The target was an AAA domain protein.

Target sequence: MGKMMIVVGPTGSGKTRSVKNLNPESTVIINVTNKPLPFRGSEKIFSEDKDNLLHLTAWDSIASTIQTISDEGPHIKYIIIDDARYIMEKELFQKVNVVGYSKFTEIALHFQTIMETVENARRDLIVCMMMHDDDVVNDKAIVGKKCKTVGRMVDEHYNPLEVVAICLYCSPSFGKDGKPEFKFYTHKMRLNGVEIPAKTPEDMFSEDTIPNDLNIVFKAIEEYY

Starting minibinder sequence: NEERLRELRMQLQNFQEDLEMVQKRVERAKRKGRKRSLRFWKKHEKFVKRQIREVKRQIKELQ

Backbone model:
């Protein structure tokens, strides 16, 4: 079965930059927001003209594309979905005139259908969703982070992090020269009193942080399984 | 079943938009002589057309 992972972090945390060292011949980026990739020279590596950058936002379009890649694109090893929260936002907008509570359950089910499509896909396929974080608040203090969805009705019944074995948290830190460094955190831990939602299988990573580089991450996944 | 018809019509719209995008990619692959891409996009085109036919059939059944 294919492998699903999630990278969680705030805007500007270096999530999308982590794709820059991936092999463009074996990687497809599904650009959900239709915004330019946020690093210099990205168009020389990933573009619609090279067929390794696709602008898709609807849940069923993304699921069908993953299925076709699984069945017909054996040279593709990596799919990046950036940012997956906006899949749910598109469906919510399409349902703006739908009365009733059931539309939120439908949105969660459809997002889960993407996850299941990956589980049923070719075993050498790795799919990484980039998602925004959101605050977990207790007594008016921020005590943790979670994946951001489209509201309380979805959040109360659906947590994408519960269905994946691999979640990395992306946050900047300061290097020795005082400049920001972008990292992936590999384990649940507290950063300044705030619990981050990272988890990886036993012994996949020995260090608490690694460079924000998906090529490093995907090689570790391929070696582990 | 009014909720099911609405969901099917949204799916139909999404797949119709997909077909337009896929057909543009088929055209690009032909123009650039990209044989692997052409095979991929033609297979995806066939899949999307099949989905459109199935969704239309289900809509008709419920009307």
């Amino acid at each position: 079965m294919g492998k699903m992972m999630i990278v969680v972090g705030p805007t500007g945390s270096g999530k999308t930059r982590s794709v820059k060292n991936l092999n463009p011949e074996s990687t497809v980026i599904i650009n959900v927001t239709n915004k330019p990739l946020p690093f210099r020279g990205s168009e020389k590596i990933f573009s619609e003209d090279k067929d390794n950058l696709l602008h898709l936002t609807a849940w069923d379009s993304i699921a069908s594309t993953i299925q076709t890649i699984s069945d017909e694109g054996p040279h593709i090893k990596y799919i990046i979905i950036d940012d997956a929260r906006y899949i749910m936002e598109k469906e919510l907008f399409q349902k703006v005139n739908v009365v009733g509570y059931s539309k939120f359950t439908e949105i969660a089910l459809h997002f889960q259908t993407i996850m299941e499509t990956v589980e049923n896909a070719r075993r050498d396929l790795i799919v990484c969703m980039m998602m925004h974080d959101d605050d977990v608040v207790n007594d008016k203090a921020i005590v943790g982070k979670k994946c951001k969805t489209v509201g309380r009705m979805v959040d109360e019944h659906y947590n994408p992090l519960e269905v994946v074995a691999i979640c990395l948290y992306c946050s900047p830190s300061f290097g020795k020269d005082g400049k920001p460094e972008f990292k992936f955190y590999t384990h649940k831990m507290r950063l300044n009193g705030v619990e981050i939602p990272a988890k990886t299988p036993e012994d996949m990573f020995s260090e608490d942080t690694i460079p924000n580089d998906l090529n490093i991450v995907f090689k570790a996944i391929e070696e582990y399984y | 079943n009014e909720e099911r018809l609405r969901e099917l019509r949204m799916q139909l719209q999404n797949f119709q938009e997909d077909l337009e995008m896929v057909q543009k990619r088929v055209e690009r692959a032909k123009r650039k002589g990209r044989k692997r891409s052409l095979r991929f996009w033609k297979k995806h085109e066939k899949f999307v057309k099949r989905q459109i036919r199935e969704v239309k059939r289900q809509i008709k059944e419920l009307q």

Every structure and effect described here was predicted by computer, and none was measured.

The starting design served as the reference. The first mutant carried Q11N, in the binder's first helix, where the glutamine only grazed target W59 and D60. Predicted binding was sharply reduced. The mutant could not be placed reliably on the target. Asparagine keeps the amide but holds it closer to the backbone, so reach may have mattered, although such light contacts hardly explain so large a loss.

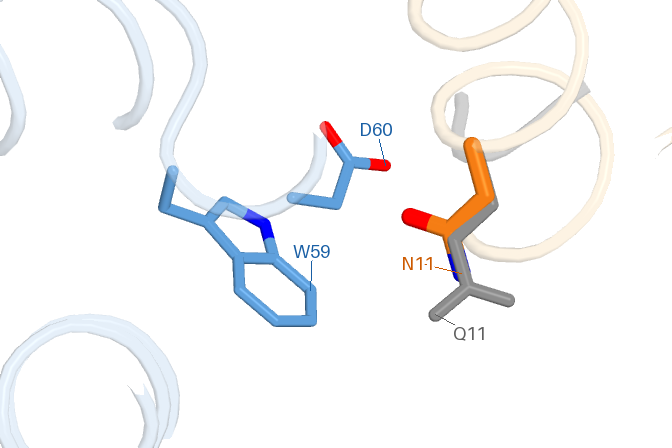
Q11N beside target W59 and D60, with the old side chain in gray, the new one in orange and the target's residues in blue. Dashes in these pictures mark polar contacts in a single prediction; the text counts only contacts that most of the models share.

R25K and F40Y were made together. In the first helix, R25 hydrogen-bonded to the backbone of target E48 and L53, lay against E48 and L54, and formed a salt bridge with D51. In the second, F40 rested on target T68, I69 and E72. This mutant was a far poorer predicted binder, with an uncertain pose. Lysine lacks arginine's broad array of hydrogen-bond donors, and tyrosine adds a hydroxyl that may be costly to bury; either could have been responsible.

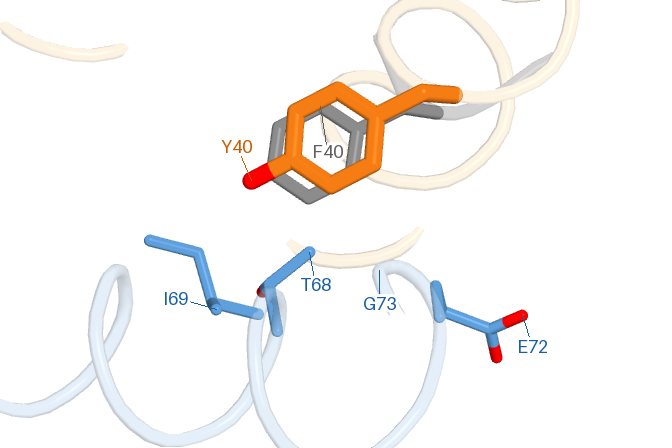
F40Y with target T68, I69, E72 and G73.

H44T replaced a second-helix histidine that lay against target S64 and T68 and hydrogen-bonded to T68. Predicted affinity decreased steeply, and no dependable binding geometry emerged. Threonine can also form hydrogen bonds, but it is short and branched, and probably could not span the gap that the ring had filled.

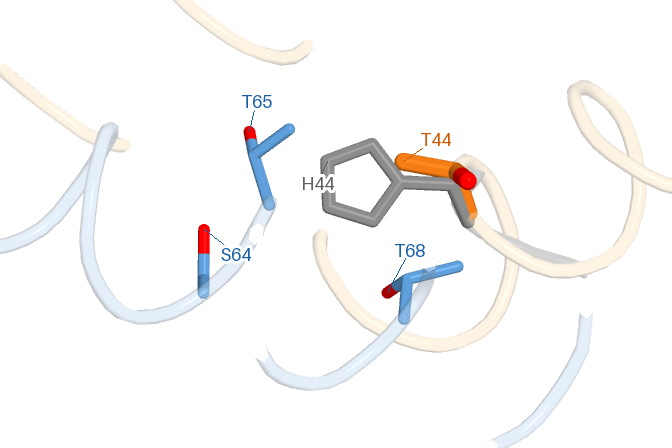
H44T, laid onto the reference pose, with target S64, T65 and T68.

K43R exchanged one positive side chain for another in the second helix, where the lysine leaned on target E72 and formed a salt bridge with it. The change was predicted to impair binding, and it left the pose in doubt. Since the charge was preserved, the bulkier end of arginine may have been difficult to accommodate.

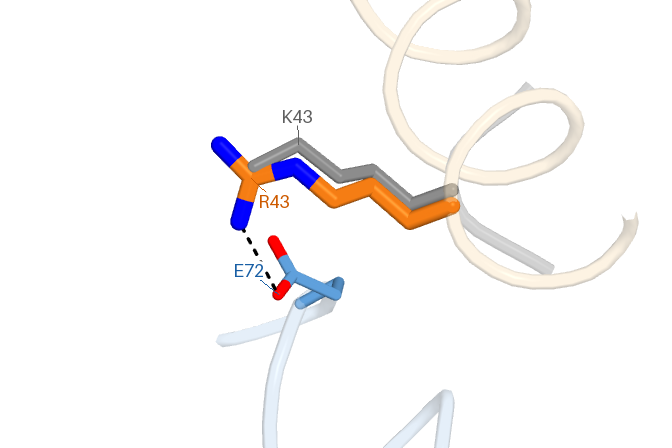
K43R next to target E72.

M10N and W41N put a small amide in each helix. Binder M10 had rested against target K95, and binder W41 against target L54. The result was a large predicted loss, without a well-defined complex. Both changes removed nonpolar surface suited to covering a leucine or the hydrocarbon stem of a lysine, though their separate costs remained unknown.

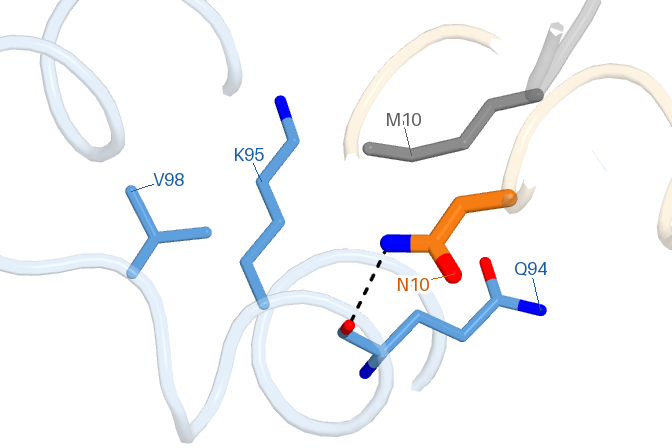
M10N among target Q94, K95 and V98.

R25M, made alone, removed the arginine that engaged target D51, L54 and the backbone of E48 and L53. Predicted binding was reduced, and the mutant's position on the target was unresolved. Methionine is long and flexible but has neither charge nor a side-chain donor, which suggested that the site needed arginine's polar tip as well as its length.

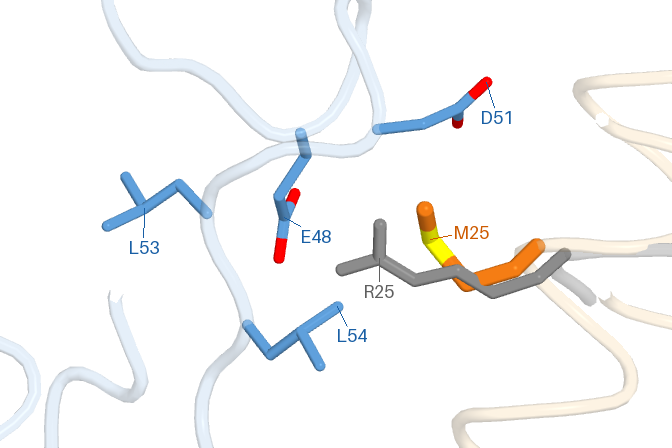
R25M with target E48, D51, L53 and L54.

H44F substituted a benzene ring for the imidazole that met target S64 and T68. It was predicted to impair binding severely. No trustworthy pose was available to inspect, but phenylalanine is larger than histidine and cannot replace its hydrogen bond to T68. A ring alone was apparently insufficient on this hydroxyl-rich surface.

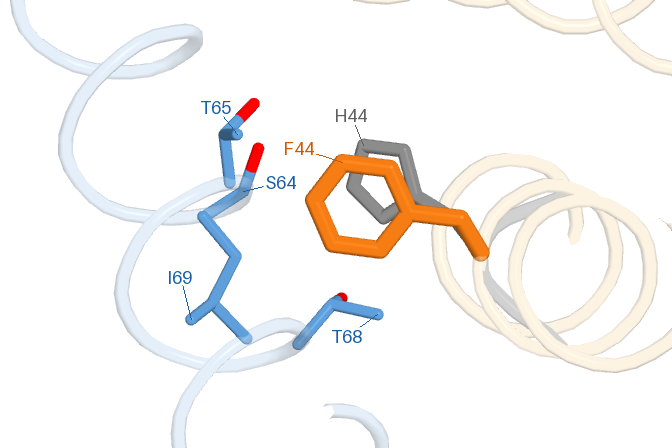
H44F, superimposed on the reference pose, with target S64, T65, T68 and I69.

The next mutant combined R25K with H44S, altering both the arginine beside target E48, D51, L53 and L54 and the histidine on target S64 and T68. Predicted affinity decreased greatly, and the arrangement of the two proteins was uncertain. Serine probably fell short of the target, and lysine may have kept only part of the arginine's bonding, but the pair did not show which mattered more.

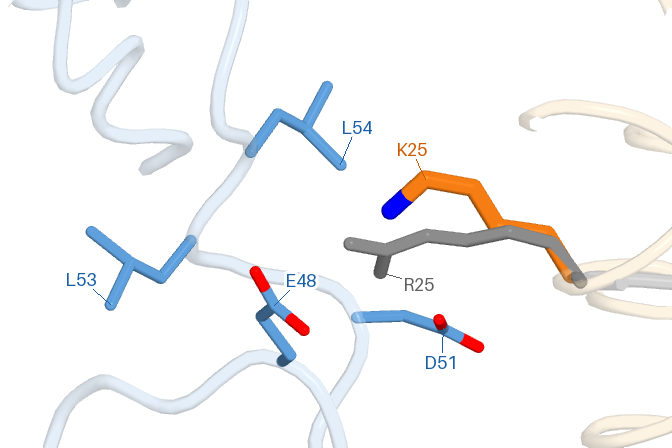
R25K, laid onto the reference pose, with target E48, D51, L53 and L54.

R28S shortened a first-helix arginine that donated a hydrogen bond to the backbone of target E48. The mutant was a poorer predicted binder and had no reliable placement. Serine was unlikely to reach that backbone, and it also withdrew a positive charge from the vicinity of the target's acidic E48, D49 and D51.

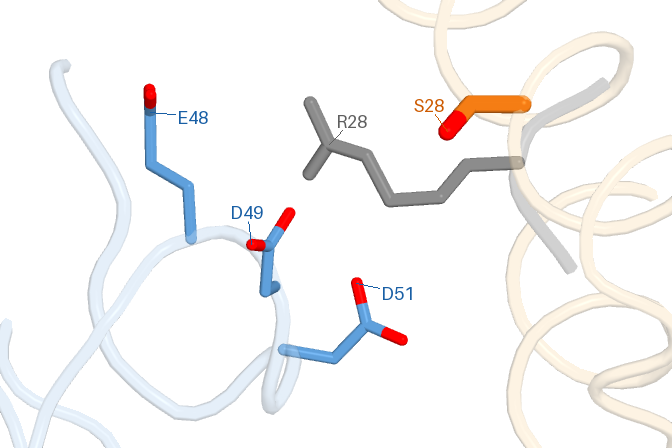
R28S near target E48, D49 and D51.

M21V and R36T introduced a short, branched residue into each helix. Binder M21 had only brushed target L56, while binder R36 lay against target H75. A large predicted loss followed, and the pose was poorly determined. Lost contact at either site could have contributed, as could the weaker tendency of valine and threonine to form helices.

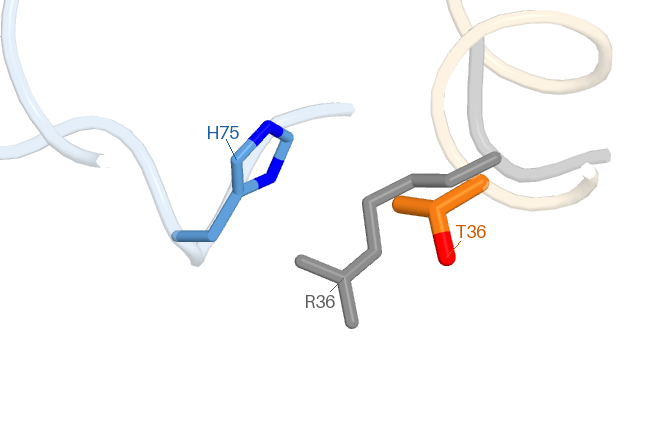
R36T beside target H75.

R34Y fell in the loop between the binder's helices, where the arginine formed a salt bridge with target D49 and a hydrogen bond to its backbone. Predicted affinity decreased. The model offered no firm picture of the complex, but a neutral tyrosine cannot pair with aspartate as arginine does, and the loop probably lost its hold there.

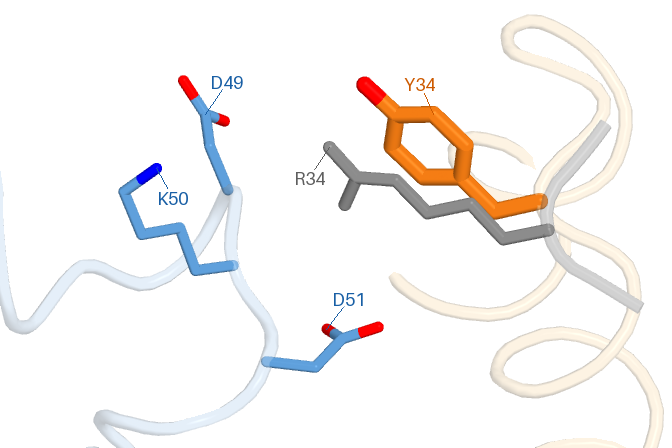
R34Y with target D49, K50 and D51.

F40E placed a carboxylate where the binder's phenyl ring had covered target T68, I69 and E72. This was a much poorer predicted binder, for which no convincing pose was found. Glutamate would offer little nonpolar surface to I69 and bring like charge near E72, both plausible reasons for the loss.

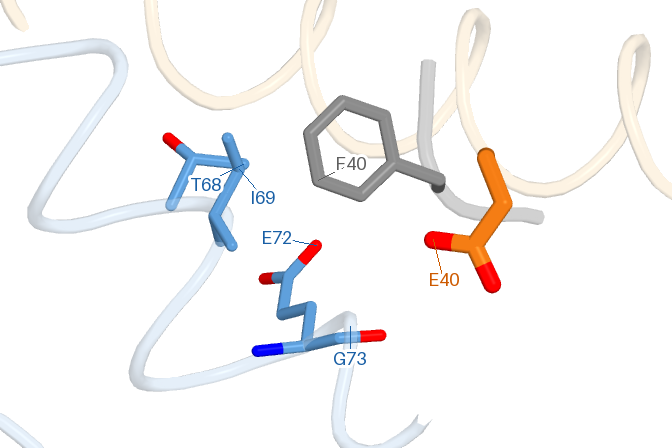
F40E facing target T68, I69, E72 and G73.

F40H and H44Q altered neighboring turns of the second helix, where F40 touched target T68, I69 and E72 and H44 touched target S64 and T68. Together they were predicted to impair binding heavily, and the binder's location became doubtful. A more polar ring at 40 may have covered I69 less well, or a flexible amide at 44 may have been an inadequate substitute for imidazole.

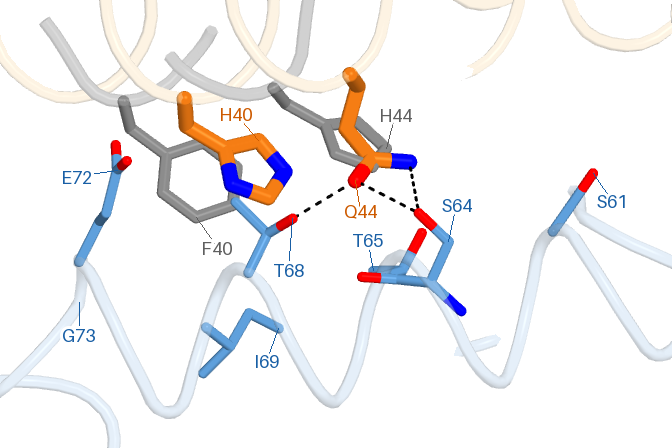
H44Q and F40H with target S61, S64, T65, T68, I69, E72 and G73.

H44Y offered a phenol in place of the histidine that hydrogen-bonded to target T68 and touched S64. Predicted binding was reduced, though less than with phenylalanine, and the pose again remained unsettled. The hydroxyl may have suited the polar surroundings somewhat better than a bare ring. Taken together, the substitutions suggested that histidine supplied both a fitting size and a well-placed polar atom.

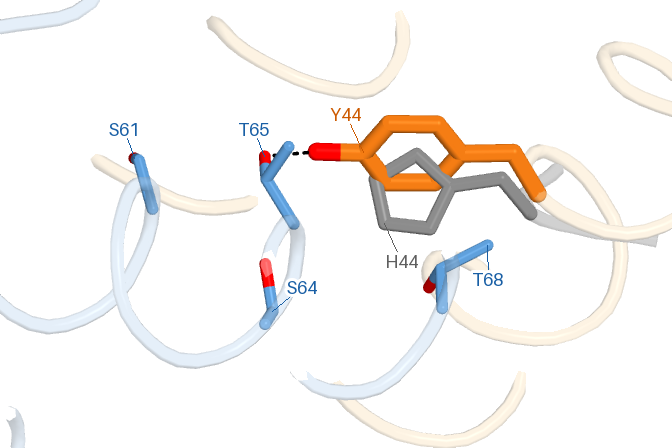
H44Y with target S61, S64, T65 and T68.

E3R reversed a charge near the start of the first helix, where the glutamate hydrogen-bonded to target S102. Predicted binding was improved, and this mutant became the reference. The arginine kept a hydrogen bond to S102 and added a salt bridge with target E106. The gain probably came from placing an opposite charge beside E106, which already lay close to the binder's acidic E7.

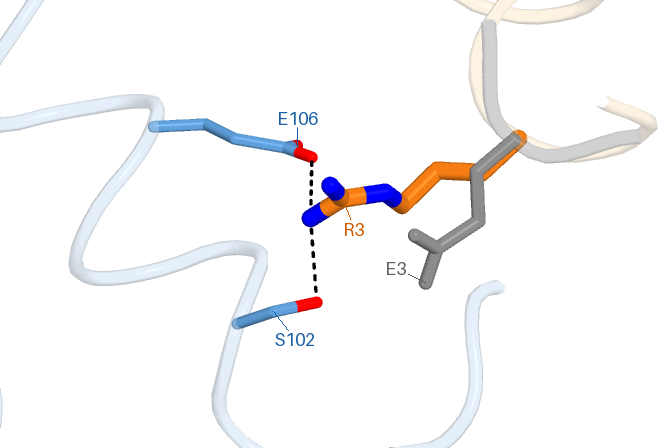
E3R with target S102 and E106.

K43A was then made in the E3R background, in which the lysine lay against target E72 without the salt bridge seen in the starting design. Predicted affinity increased substantially, and the change was carried into the new reference. Alanine still touched E72, so the contacts alone did not explain the gain. Its small size and strong helix preference may have let the helix settle against the target, an interpretation consistent with the earlier predicted loss for bulky arginine.

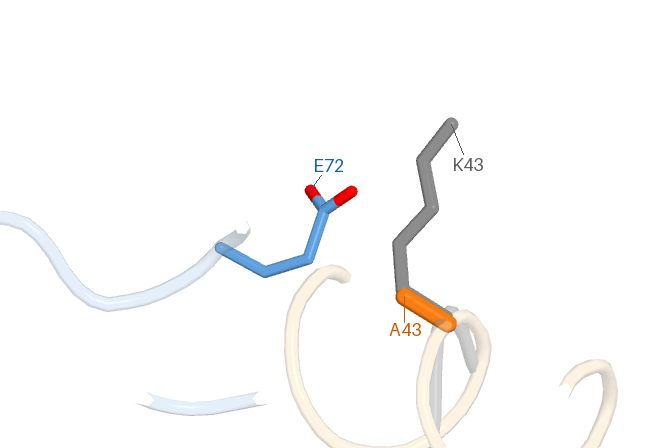
K43A next to target E72.

E17Q and S37Y were added to the reference containing E3R and K43A. Binder E17, in the first helix, made only glancing contact with target K90, as did S37, in the second, with target D51. The mutant was a far poorer predicted binder, and neither change was kept. Q17 had no persistent target contact, Y37 pressed against D51, and the salt bridge between binder R34 and target D49 disappeared. The large ring may have disturbed the acidic loop, although losing the negative charge near K90 could also have contributed.

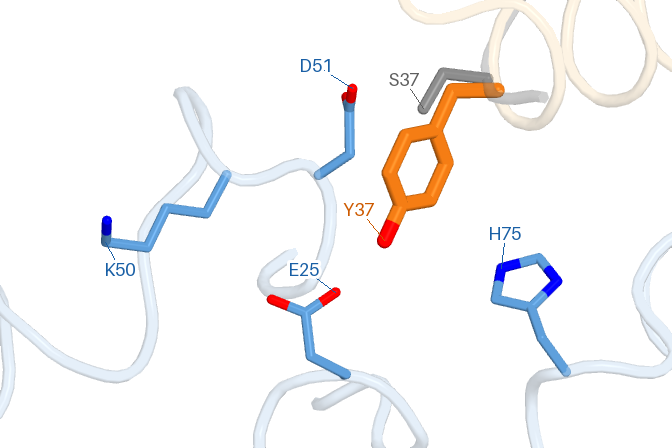
S37Y with target E25, K50, D51 and H75.

D18L and F47L, on the same reference, put a leucine in each helix. Binder D18 had touched and hydrogen-bonded to target S61, and binder F47 had rested on target S64. The pair gave a predicted gain and was retained. L18 stayed against S61 without the hydrogen bond, while L47 met target Q67. Elsewhere, binder Q11 and Q51 gained hydrogen bonds to target D60 and S64, respectively, and R3 lost its bond to S102. Removing an acid near D60 or trimming the ring may have allowed a closer fit, but neither change was tested alone.

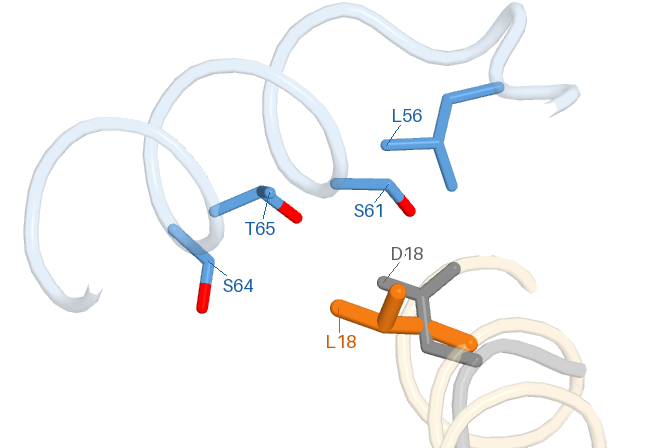
D18L with target L56, S61, S64 and T65.

This mutant, carrying E3R, D18L, K43A and F47L, was the best design overall. It was a far better predicted binder than the starting design, and its interface was modelled with confidence.

Final sequence: NERRLRELRMQLQNFQELLEMVQKRVERAKRKGRKRSLRFWKAHEKLVKRQIREVKRQIKELQ

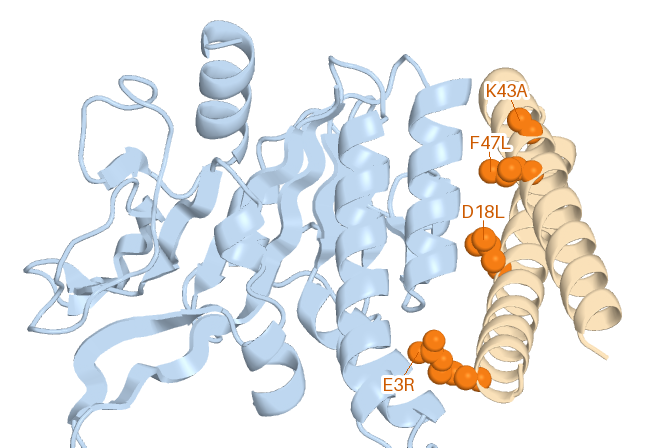
The final complex, with the target in pale blue, the binder in pale orange and the side chains that differ from the start as orange spheres.

For this target, the predictions favored long, positive side chains facing its acidic patches: binder R25, R28 and R34 at the stretch from E48 to L53, and R3 at E106. Along the target helix from S64 to E72, they favored a nonpolar ring at binder position 40, histidine at 44 and a small alanine at 43. Glutamine was preferred to asparagine at 11, near target D60. Leucines at 18 and 47 were favored as a pair, while the support for keeping M10, M21, R36 and W41 likewise came only from paired changes.

The predictions argued against replacing the arginines at the acidic loop with neutral residues, putting an acid at 40 or an arginine at 43, and exchanging H44 for either a short side chain or a larger ring. Tyrosine at 37 combined with a neutral residue at 17 was also disfavored. Even chemically similar substitutions brought predicted losses, suggesting that reach and shape mattered here alongside charge and polarity.